A nanobody against a YgiT-type zinc finger protein

The starting design was a 117-residue nanobody that met its target, a YgiT-type zinc finger domain-containing protein, with all three CDR loops. Structures were modelled, and whether a mutation strengthened, weakened or maintained binding was decided by computation rather than measurement.

Target sequence, possibly one domain of the protein: MKPDRCSFCKGRIVKGETEFMVRVGPELLVIRDIPAYVCEGCGEAYYTPDISRKIDRIMERFHESKLRVHPIAAGELGMQEVQEEIRIPA

Starting nanobody: EVQLVESGGGLVQPGGSLRLSCVGSGRYTYMGIAGWYRQAPGQEPEFLARISQKGNTDYADSVKGRFTISRDLAKSTVYLQMDYLKPEDTAVYYCNAEVGPHRDEAWGQGTQVTVSS

Backbone model:
């Protein structure tokens, strides 16, 4: 559903595209180039019911390992793990 | 089916600090706009803070400067850092969020915060 105004900042909503990032089990899935209505002020994205159902289906197929995805490089670290490597000399 | 679980509540002395966490769980964990509310017995729920998917924040005047909302999108977690706590901050604290691509509203069960000497 397309709102007349952004529900967060009351900004104008325009047609655009966005990314949807979701954790599926132990993995992180990013769905790019999703048609959406996007707030010009804060960037909130609003999906039509049809697009929302497609996102649901993508998440289901991904969880079932029935989608081919392009792997992307990602890294996760804790700041504490690298304290010596990033120490700033006084 | 997305469930929100708050944690980090407890008993603290006036002037102390607490950090609340709200974790989304389920087969898929996506949280959009998320926020914190509190309710003391016999009172209506009070809005405290909310944060957008892109990190924009909004605070109630009663907590500006003392409470800070933040989030970790990859972990589907929203935080409320509460500093300079006062006895009148005593309440059950609830998180809520829009979950999934349909923006369905979900609420946690609440966590008790008690500020007392």
């Amino acid at each position: 559903m397309k709102p007349d105004r952004c529900s967060f900042c009351k900004g104008r909503i325009v047609k655009g595209e966005t990314e949807f990032m979701v954790r599926v089990g132990p993995e992180l899935l990013v769905i790019r180039d999703i048609p959406a209505y996007v707030c010009e002020g804060c960037g909130e994205a609003y999906y039509t019911p049809d697009i929302s159902r497609k996102i649901d289906r993508i998440m289901e197929r991904f969880h079932e390992s029935k989608l081919r995805v392009h792997p992307i490089a990602a890294g996760e670290l804790g700041m504490q793990e690298v304290q010596e490597e990033i120490r700033i000399p006084a | 089916e997305v469930q929100l679980v708050e944690s980090g509540g407890g008993l603290v002395q006036p002037g102390g600090s607490l950090r609340l966490s709200c974790v989304g769980s389920g087969r898929y964990t996506y949280m959009g706009i998320a926020g914190w509310y509190r309710q003391a017995p016999g009172q209506e729920p009070e809005f405290l803070a909310r944060i957008s998917q892109k990190g924009n924040t909004d605070y109630a005047d009663s907590v500006k400067g003392r409470f800070t909302i933040s989030r970790d999108l990859a972990k589907s977690t929203v935080y409320l850092q509460m500093d300079y706590l006062k006895p009148e901050d005593t309440a059950v604290y609830y998180c809520n969020a829009e979950v999934g691509p349909h923006r369905d509203e979900a609420w946690g069960q609440g966590t008790q915060v008690t500020v007392s000497s």

Both chains are numbered sequentially, without an antibody numbering scheme. CDR1 lay along the target strand carrying F20 to V24 and reached its helical residues M59 and H63. CDR2 gathered around the target's F8, G43 and E44. CDR3 met the target helix from S52 to M59 and the strand from E44 to Y46, while the binder's framework residues L73 and A74 touched the target's M21 and R23. Each design below was made from the best one so far, called the template, and compared with it.

1. T57M changed a CDR2 threonine that only grazed the target's F8. Computed binding went down, and the starting design remained the template. Methionine came no closer to packing on F8, and the binder's P101 lost contact with the target's M59. The longer side chain apparently added nothing, though the local contacts do not explain the distant loss.

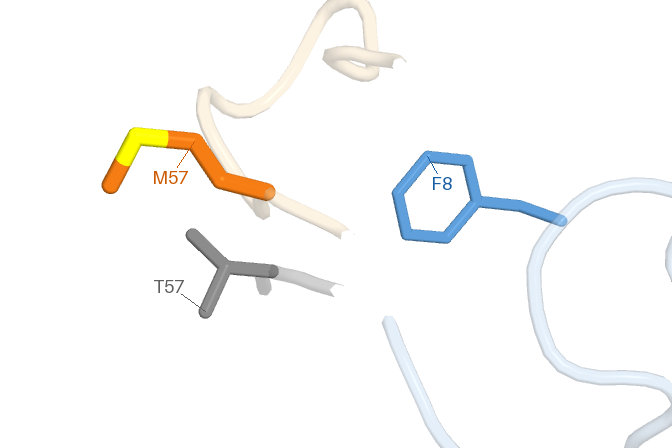
T57M beside the target's F8, with the old side chain gray, the new one orange and target residues blue. In every panel, a dashed line is a polar contact in that particular model; the description keeps to bonds found in a majority of the models.

2. R103I replaced a CDR3 arginine that formed a salt bridge with the target's E44, hydrogen-bonded to its A45 backbone and packed on its Y46. The design was far less likely to bind, by the model, and was dropped. No reliable pose emerged. Isoleucine has neither charge nor side-chain hydrogen-bond donors, so it probably left this polar site unsatisfied.

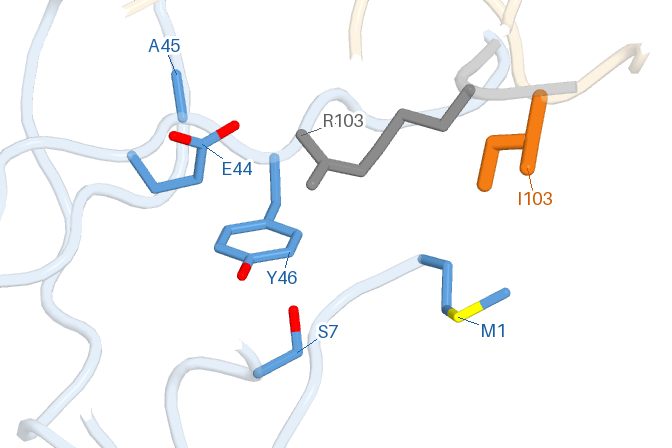
R103I with the target's S7, E44, A45 and Y46.

3. S52A removed the hydroxyl from a CDR2 serine resting against the target's F8. This was predicted to improve binding, and the design became the template. Alanine kept the F8 contact, and the binder's N56 now packed on the target's C42. A methyl group plausibly suits the aromatic ring better than a hydroxyl, which is costly to bury without a partner.

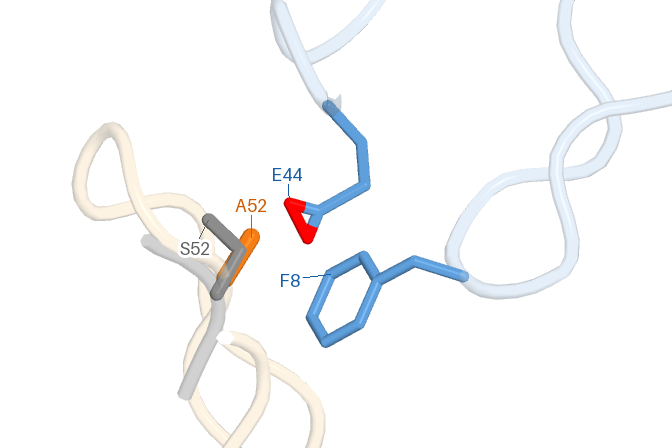
S52A near the target's F8 and E44.

4. T29F altered a CDR1 residue whose backbone hydrogen-bonded to the backbone of the target's R23. The result was a much poorer predicted binder and was not kept. The pose shifted, the bond disappeared, and phenylalanine merely brushed the target's V22. The binder's Y28 lost the target's M59 and H63, and its Y30 lost V22, although CDR2 gained contacts with the target's E44. The ring was probably too bulky for the two backbones to stay paired.

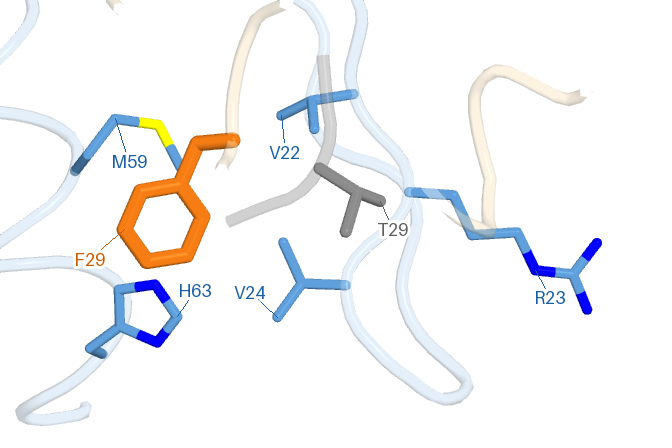
T29F with the target's V22, R23, V24, M59 and H63.

5. R27P/R103L changed two binder arginines. R27 packed on the target's H63, while R103, in this template, hydrogen-bonded to the target's S7 and A45 backbone and packed on its Y46. Computed binding fell sharply, so the template stood. The model could not place this design with confidence. Leucine likely failed at 103 as isoleucine had, but proline may also have constrained CDR1.

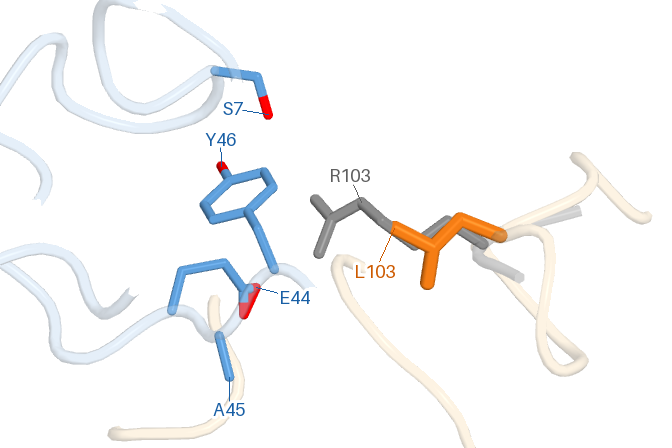
R103L overlaid on the template's pose, with the target's S7, E44, A45 and Y46.

6. G100K/P101M rewrote two adjacent CDR3 residues. G100 lightly touched the target's F20; P101 packed on its F20, S52, I55 and M59 and made a backbone hydrogen bond to that serine. The pair was predicted to impair binding severely and was discarded. The pose was left uncertain. Glycine permits unusual backbone angles and proline restricts them, so losing either could have reshaped the loop.

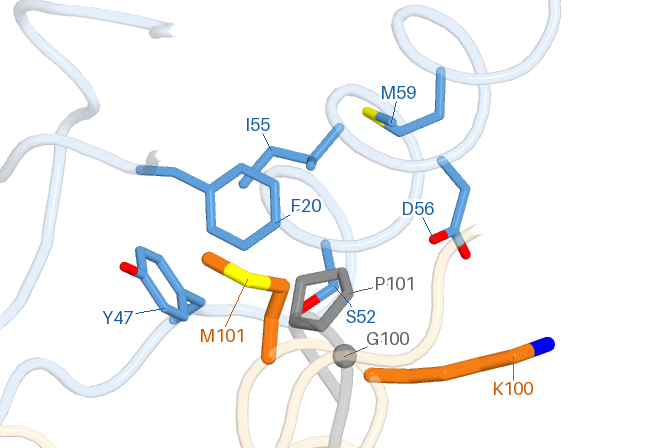
G100K/P101M among the target's F20, Y47, S52, I55, D56 and M59.

7. Y28L exchanged a CDR1 tyrosine that lay across the target's V24, M59 and H63. The design was inferior by the score and was set aside. Leucine reached only M59, and the binder's Y30 lost the target's V22. Spanning strand and helix here seems to take a broad ring, not merely a hydrophobic side chain.

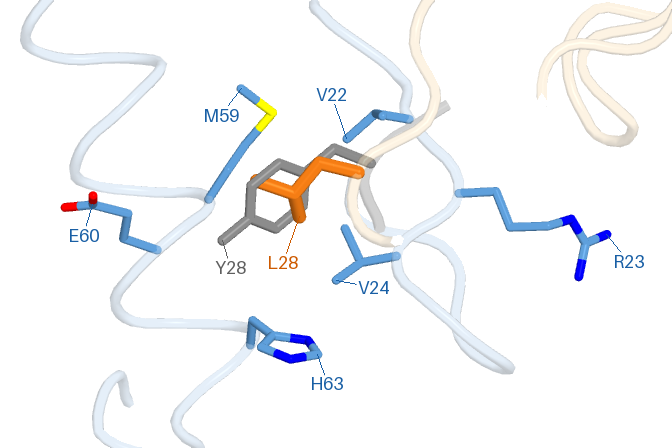
Y28L with the target's V24, M59, H63 and their neighbours.

8. Y30N/I51D put polar side chains in place of the binder's Y30, which packed on the target's F20 and V22, and I51, which skimmed its F8. By the model, binding became far less likely, and neither mutation was retained. No dependable pose was found. Asparagine would cover the hydrophobic patch poorly, while aspartate at a position that usually faces a nanobody's core could disturb the fold. Either might account for the result.

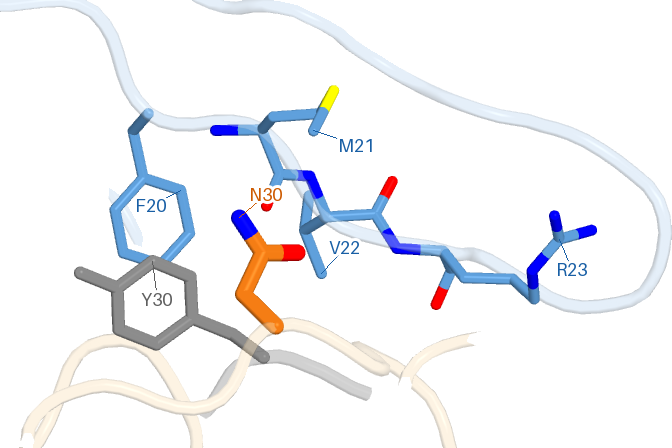
Y30N laid onto the template's pose beside the target's F20 to R23.

9. N56A trimmed a CDR2 asparagine that packed on the target's F8 and C42. This design was a better predicted binder and took over as the template. Alanine touched both residues only lightly, but the binder's A52 gained packing on the target's E44, and its H102 on the target's D56. Removing the amide may have let the rest of the interface settle closer.

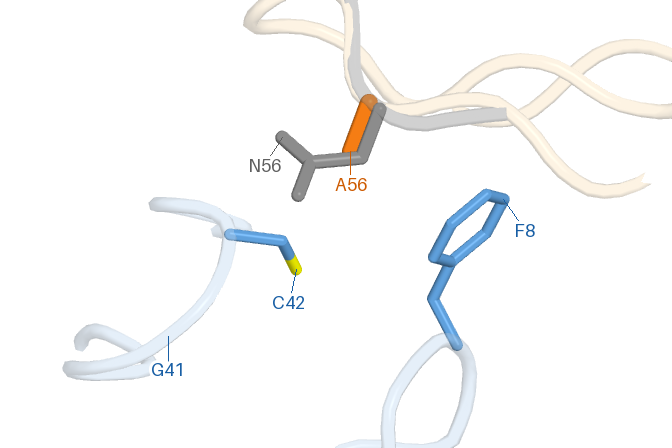
N56A near the target's F8, G41 and C42.

10. T29V/M31I changed two CDR1 residues: T29, paired through its backbone with the target's R23, and M31, which had no stable target contact. Computed binding went up, and both mutations were carried forward. Valine preserved the backbone bond, and isoleucine likewise stayed off the target, so the contacts do not explain the gain. Both are β-branched and might have steadied the loop, but neither can be credited alone.

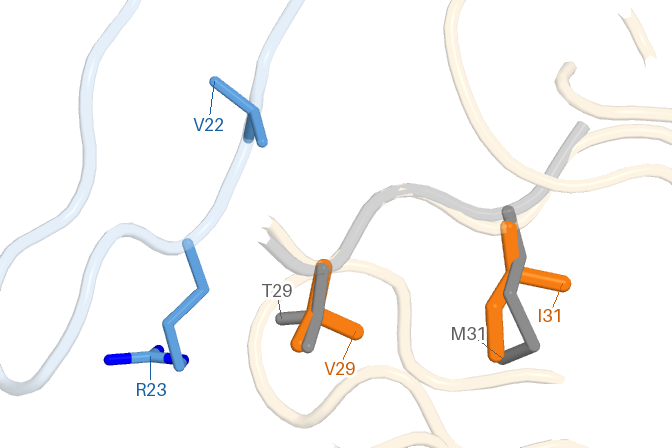
T29V/M31I beside the target's V22 and R23.

11. I33N replaced a CDR1 isoleucine that packed on the target's F8 and E44. The design was far inferior by the score, leaving the template unchanged. Its position on the target could not be predicted confidently. An amide was probably a poor substitute for hydrocarbon against the F8 ring.

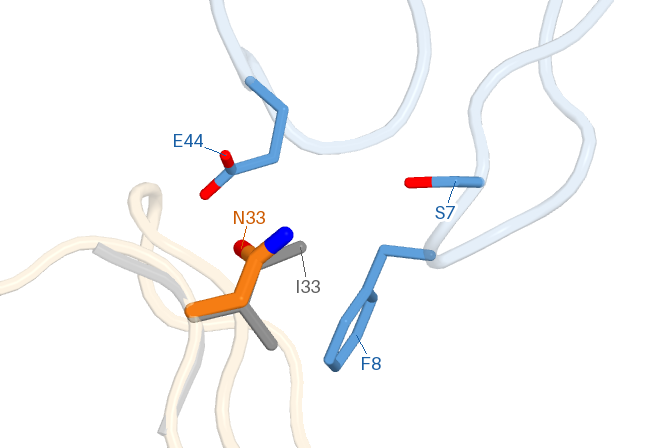
I33N superimposed on the template's pose, with the target's S7, F8 and E44.

12. Y30V/H102Y altered the binder's Y30, packed on the target's F20 and V22, and H102, which packed on the target's S52, R53 and D56 and hydrogen-bonded to D56. Predicted binding was greatly impaired, and the pair was dropped. Valine made no lasting contact, and the new tyrosine kept the target's S52 and R53 but lost D56. The binder's Y28, V29 and P101 also lost their contacts with the target's V24, R23 and F20, respectively. Both sites appeared weakened, though their shares cannot be separated.

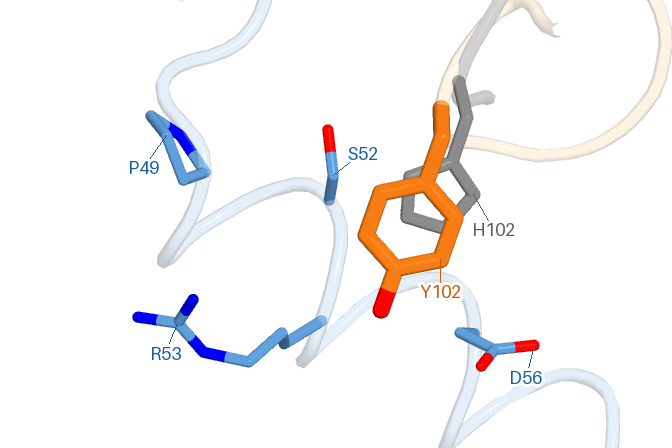
H102Y with the target's P49, S52, R53 and D56.

13. V29W changed the binder valine whose backbone bonded to the target's R23. Computed binding dropped steeply, and valine stayed. Tryptophan packed on R23, but the backbone bond was gone. The binder's Y28 lost the target's H63, and its P101 traded the target's F20 and M59 for D56. As with phenylalanine, a large ring seemed to pry CDR1 away from the strand.

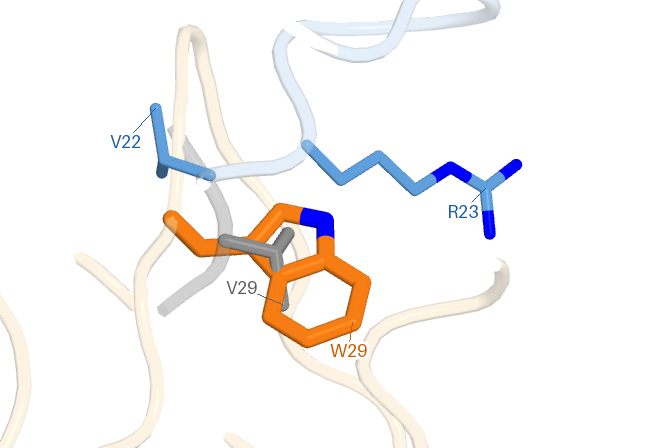
V29W next to the target's V22 and R23.

14. I33L swapped the binder isoleucine on the target's F8 and E44 for its isomer. This gave a poorer predicted binder, which was not adopted. Leucine held F8 but lost E44, and new packing of the binder's Y28 on the target's E60 and of its D58 on F8 did not compensate. Together with the larger loss for asparagine, this suggests that shape matters here as well as hydrophobicity.

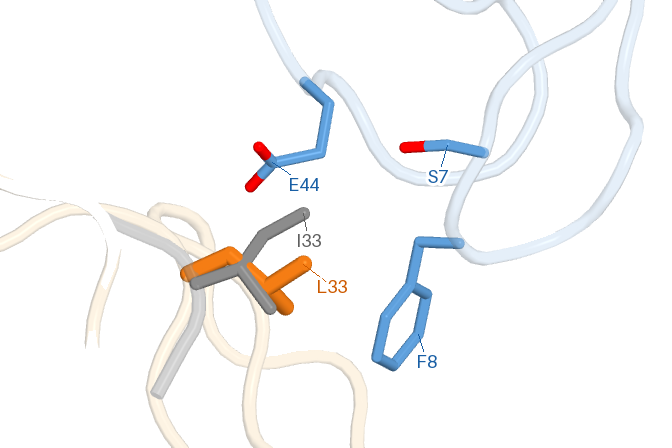
I33L with the target's S7, F8 and E44.

15. A56L/R103D changed the binder's A56, which in this template packed on the target's F8, and R103, which engaged the target's E44, A45 and Y46. The model rated the design much less likely to bind, and the template was retained. Leucine still packed on F8, but aspartate had no persistent contact. The binder's P101 exchanged the target's M59 for Y47, and its H102 lost the target's R53. Repulsion from E44 is a plausible cause, although leucine's effect was not isolated.

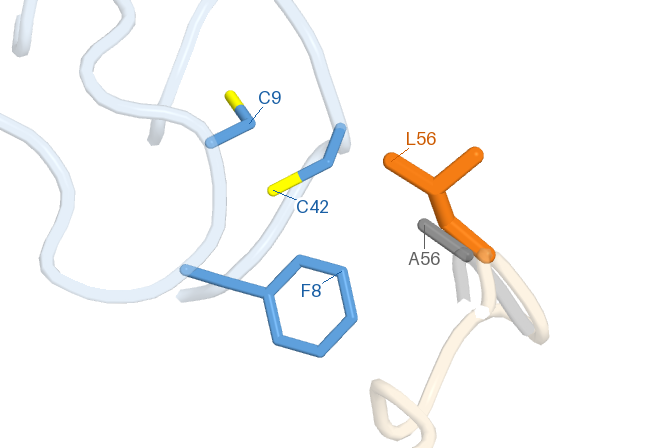
A56L near the target's F8, C9 and C42.

16. V29T/A52G restored threonine at the binder position backbone-bonded to the target's R23 and removed the CDR2 methyl group packed on the target's F8. The design proved far inferior by the score and went no further. The backbone bond survived, but glycine only grazed the target's F8 and E44, while the binder's K54 gained the target's C42. Lost packing and a looser CDR2 may explain the drop, though threonine could have contributed.

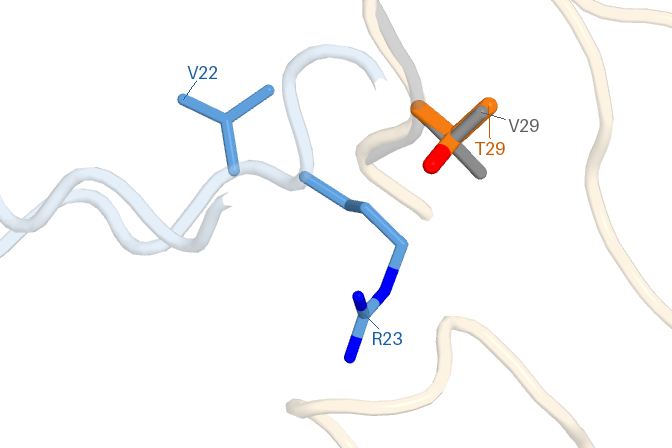
V29T beside the target's V22 and R23.

17. D58A removed a CDR2 carboxylate at the fringe of the target's F8. Computed binding was essentially unchanged, and the template was kept. Alanine touched F8 just as lightly, and a new salt bridge between the binder's K75 and the target's E76 brought no evident benefit. The charge at 58 appeared dispensable.

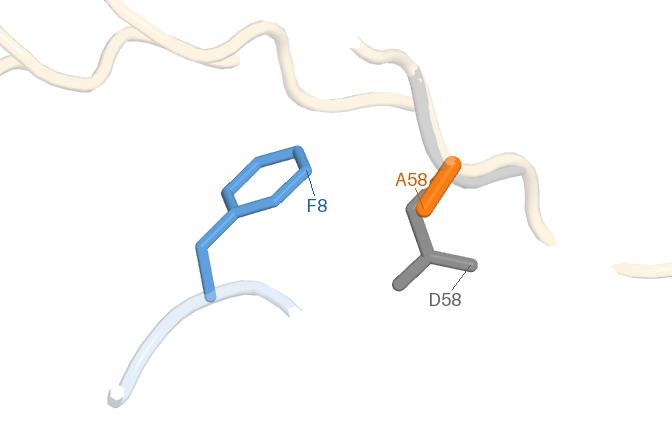
D58A near the target's F8.

18. D58E lengthened the same binder aspartate, at the edge of the target's F8, by one methylene. The design was about as likely to bind, by the model, and did not replace the template. Glutamate also skimmed F8, while the binder's Y28 picked up the target's E60. Position 58 was probably too peripheral for side-chain length to matter much.

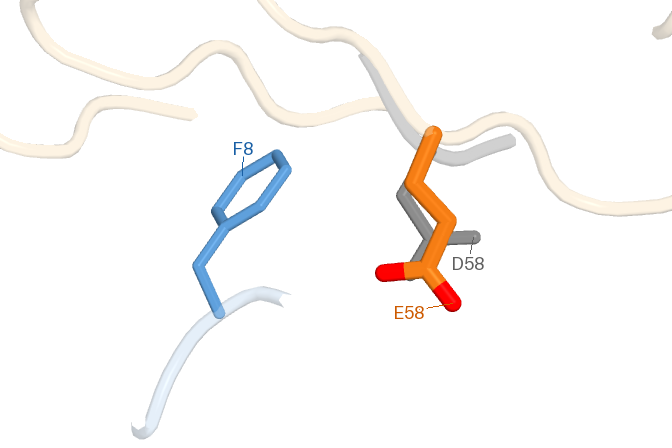
D58E near the target's F8.

19. I51V shortened a CDR2 isoleucine in slight contact with the target's F8. This was predicted to leave binding about the same, so isoleucine remained. Valine kept the faint contact, and the binder's Y28 again reached the target's E60. A similar β-branched hydrophobic residue could presumably fill the same structural role.

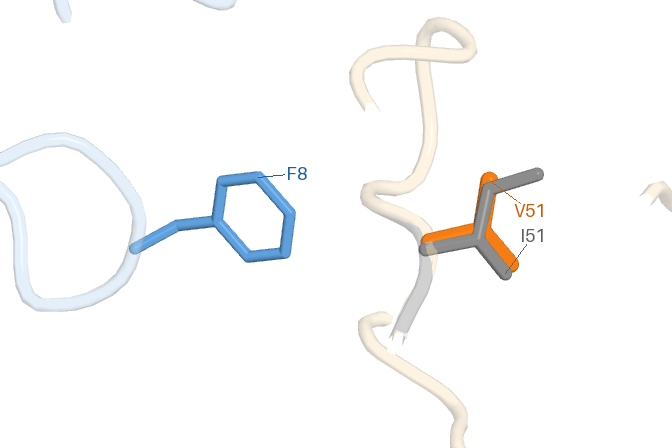
I51V near the target's F8.

The best design overall was number 10, carrying T29V/M31I/S52A/N56A. It was a far better predicted binder than the starting design, with a confidently modelled interface.

Final nanobody: EVQLVESGGGLVQPGGSLRLSCVGSGRYVYIGIAGWYRQAPGQEPEFLARIAQKGATDYADSVKGRFTISRDLAKSTVYLQMDYLKPEDTAVYYCNAEVGPHRDEAWGQGTQVTVSS

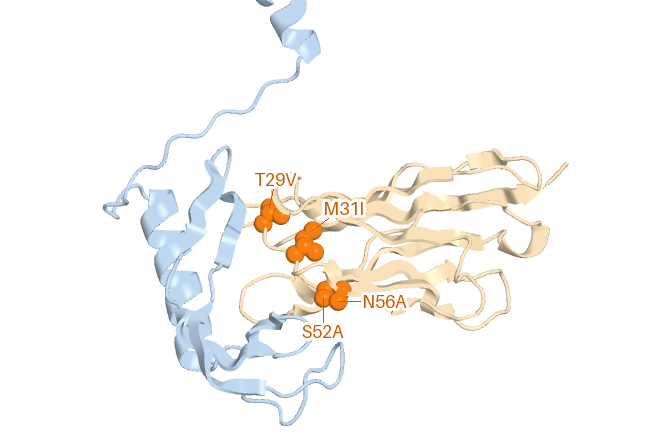
The whole final complex, with the target pale blue, the binder pale orange and side chains that differ from the start shown as orange spheres.

Against this target, the predictions favor close nonpolar packing around its F8. On the binder, that means isoleucine at 33 and alanine at 52 and 56, alongside R50, which packed on F8 and hydrogen-bonded to the target's S7 and F8 backbone. Binder positions 57 and 58 offered no gain in the mutations tried, and 51 tolerated valine.

Along the target's F20 to V24 strand, the predictions favor a compact residue at binder position 29 that preserves the backbone bond to R23, as valine did in company with I31. Tyrosines flanked it, Y28 bridging the target's V24, M59 and H63, and Y30 covering its F20 and V22. In CDR3, they favor arginine at 103 for the target's E44, A45 and Y46, with P101 against the target's F20 and helix and H102 bonded to its D56. The support for binder residues Y30, P101 and H102 is less direct, since each was mutated only together with another residue.

The predictions argue against large rings at binder position 29, leucine at 28, a polar or differently branched side chain at 33, and giving up the arginine at 103.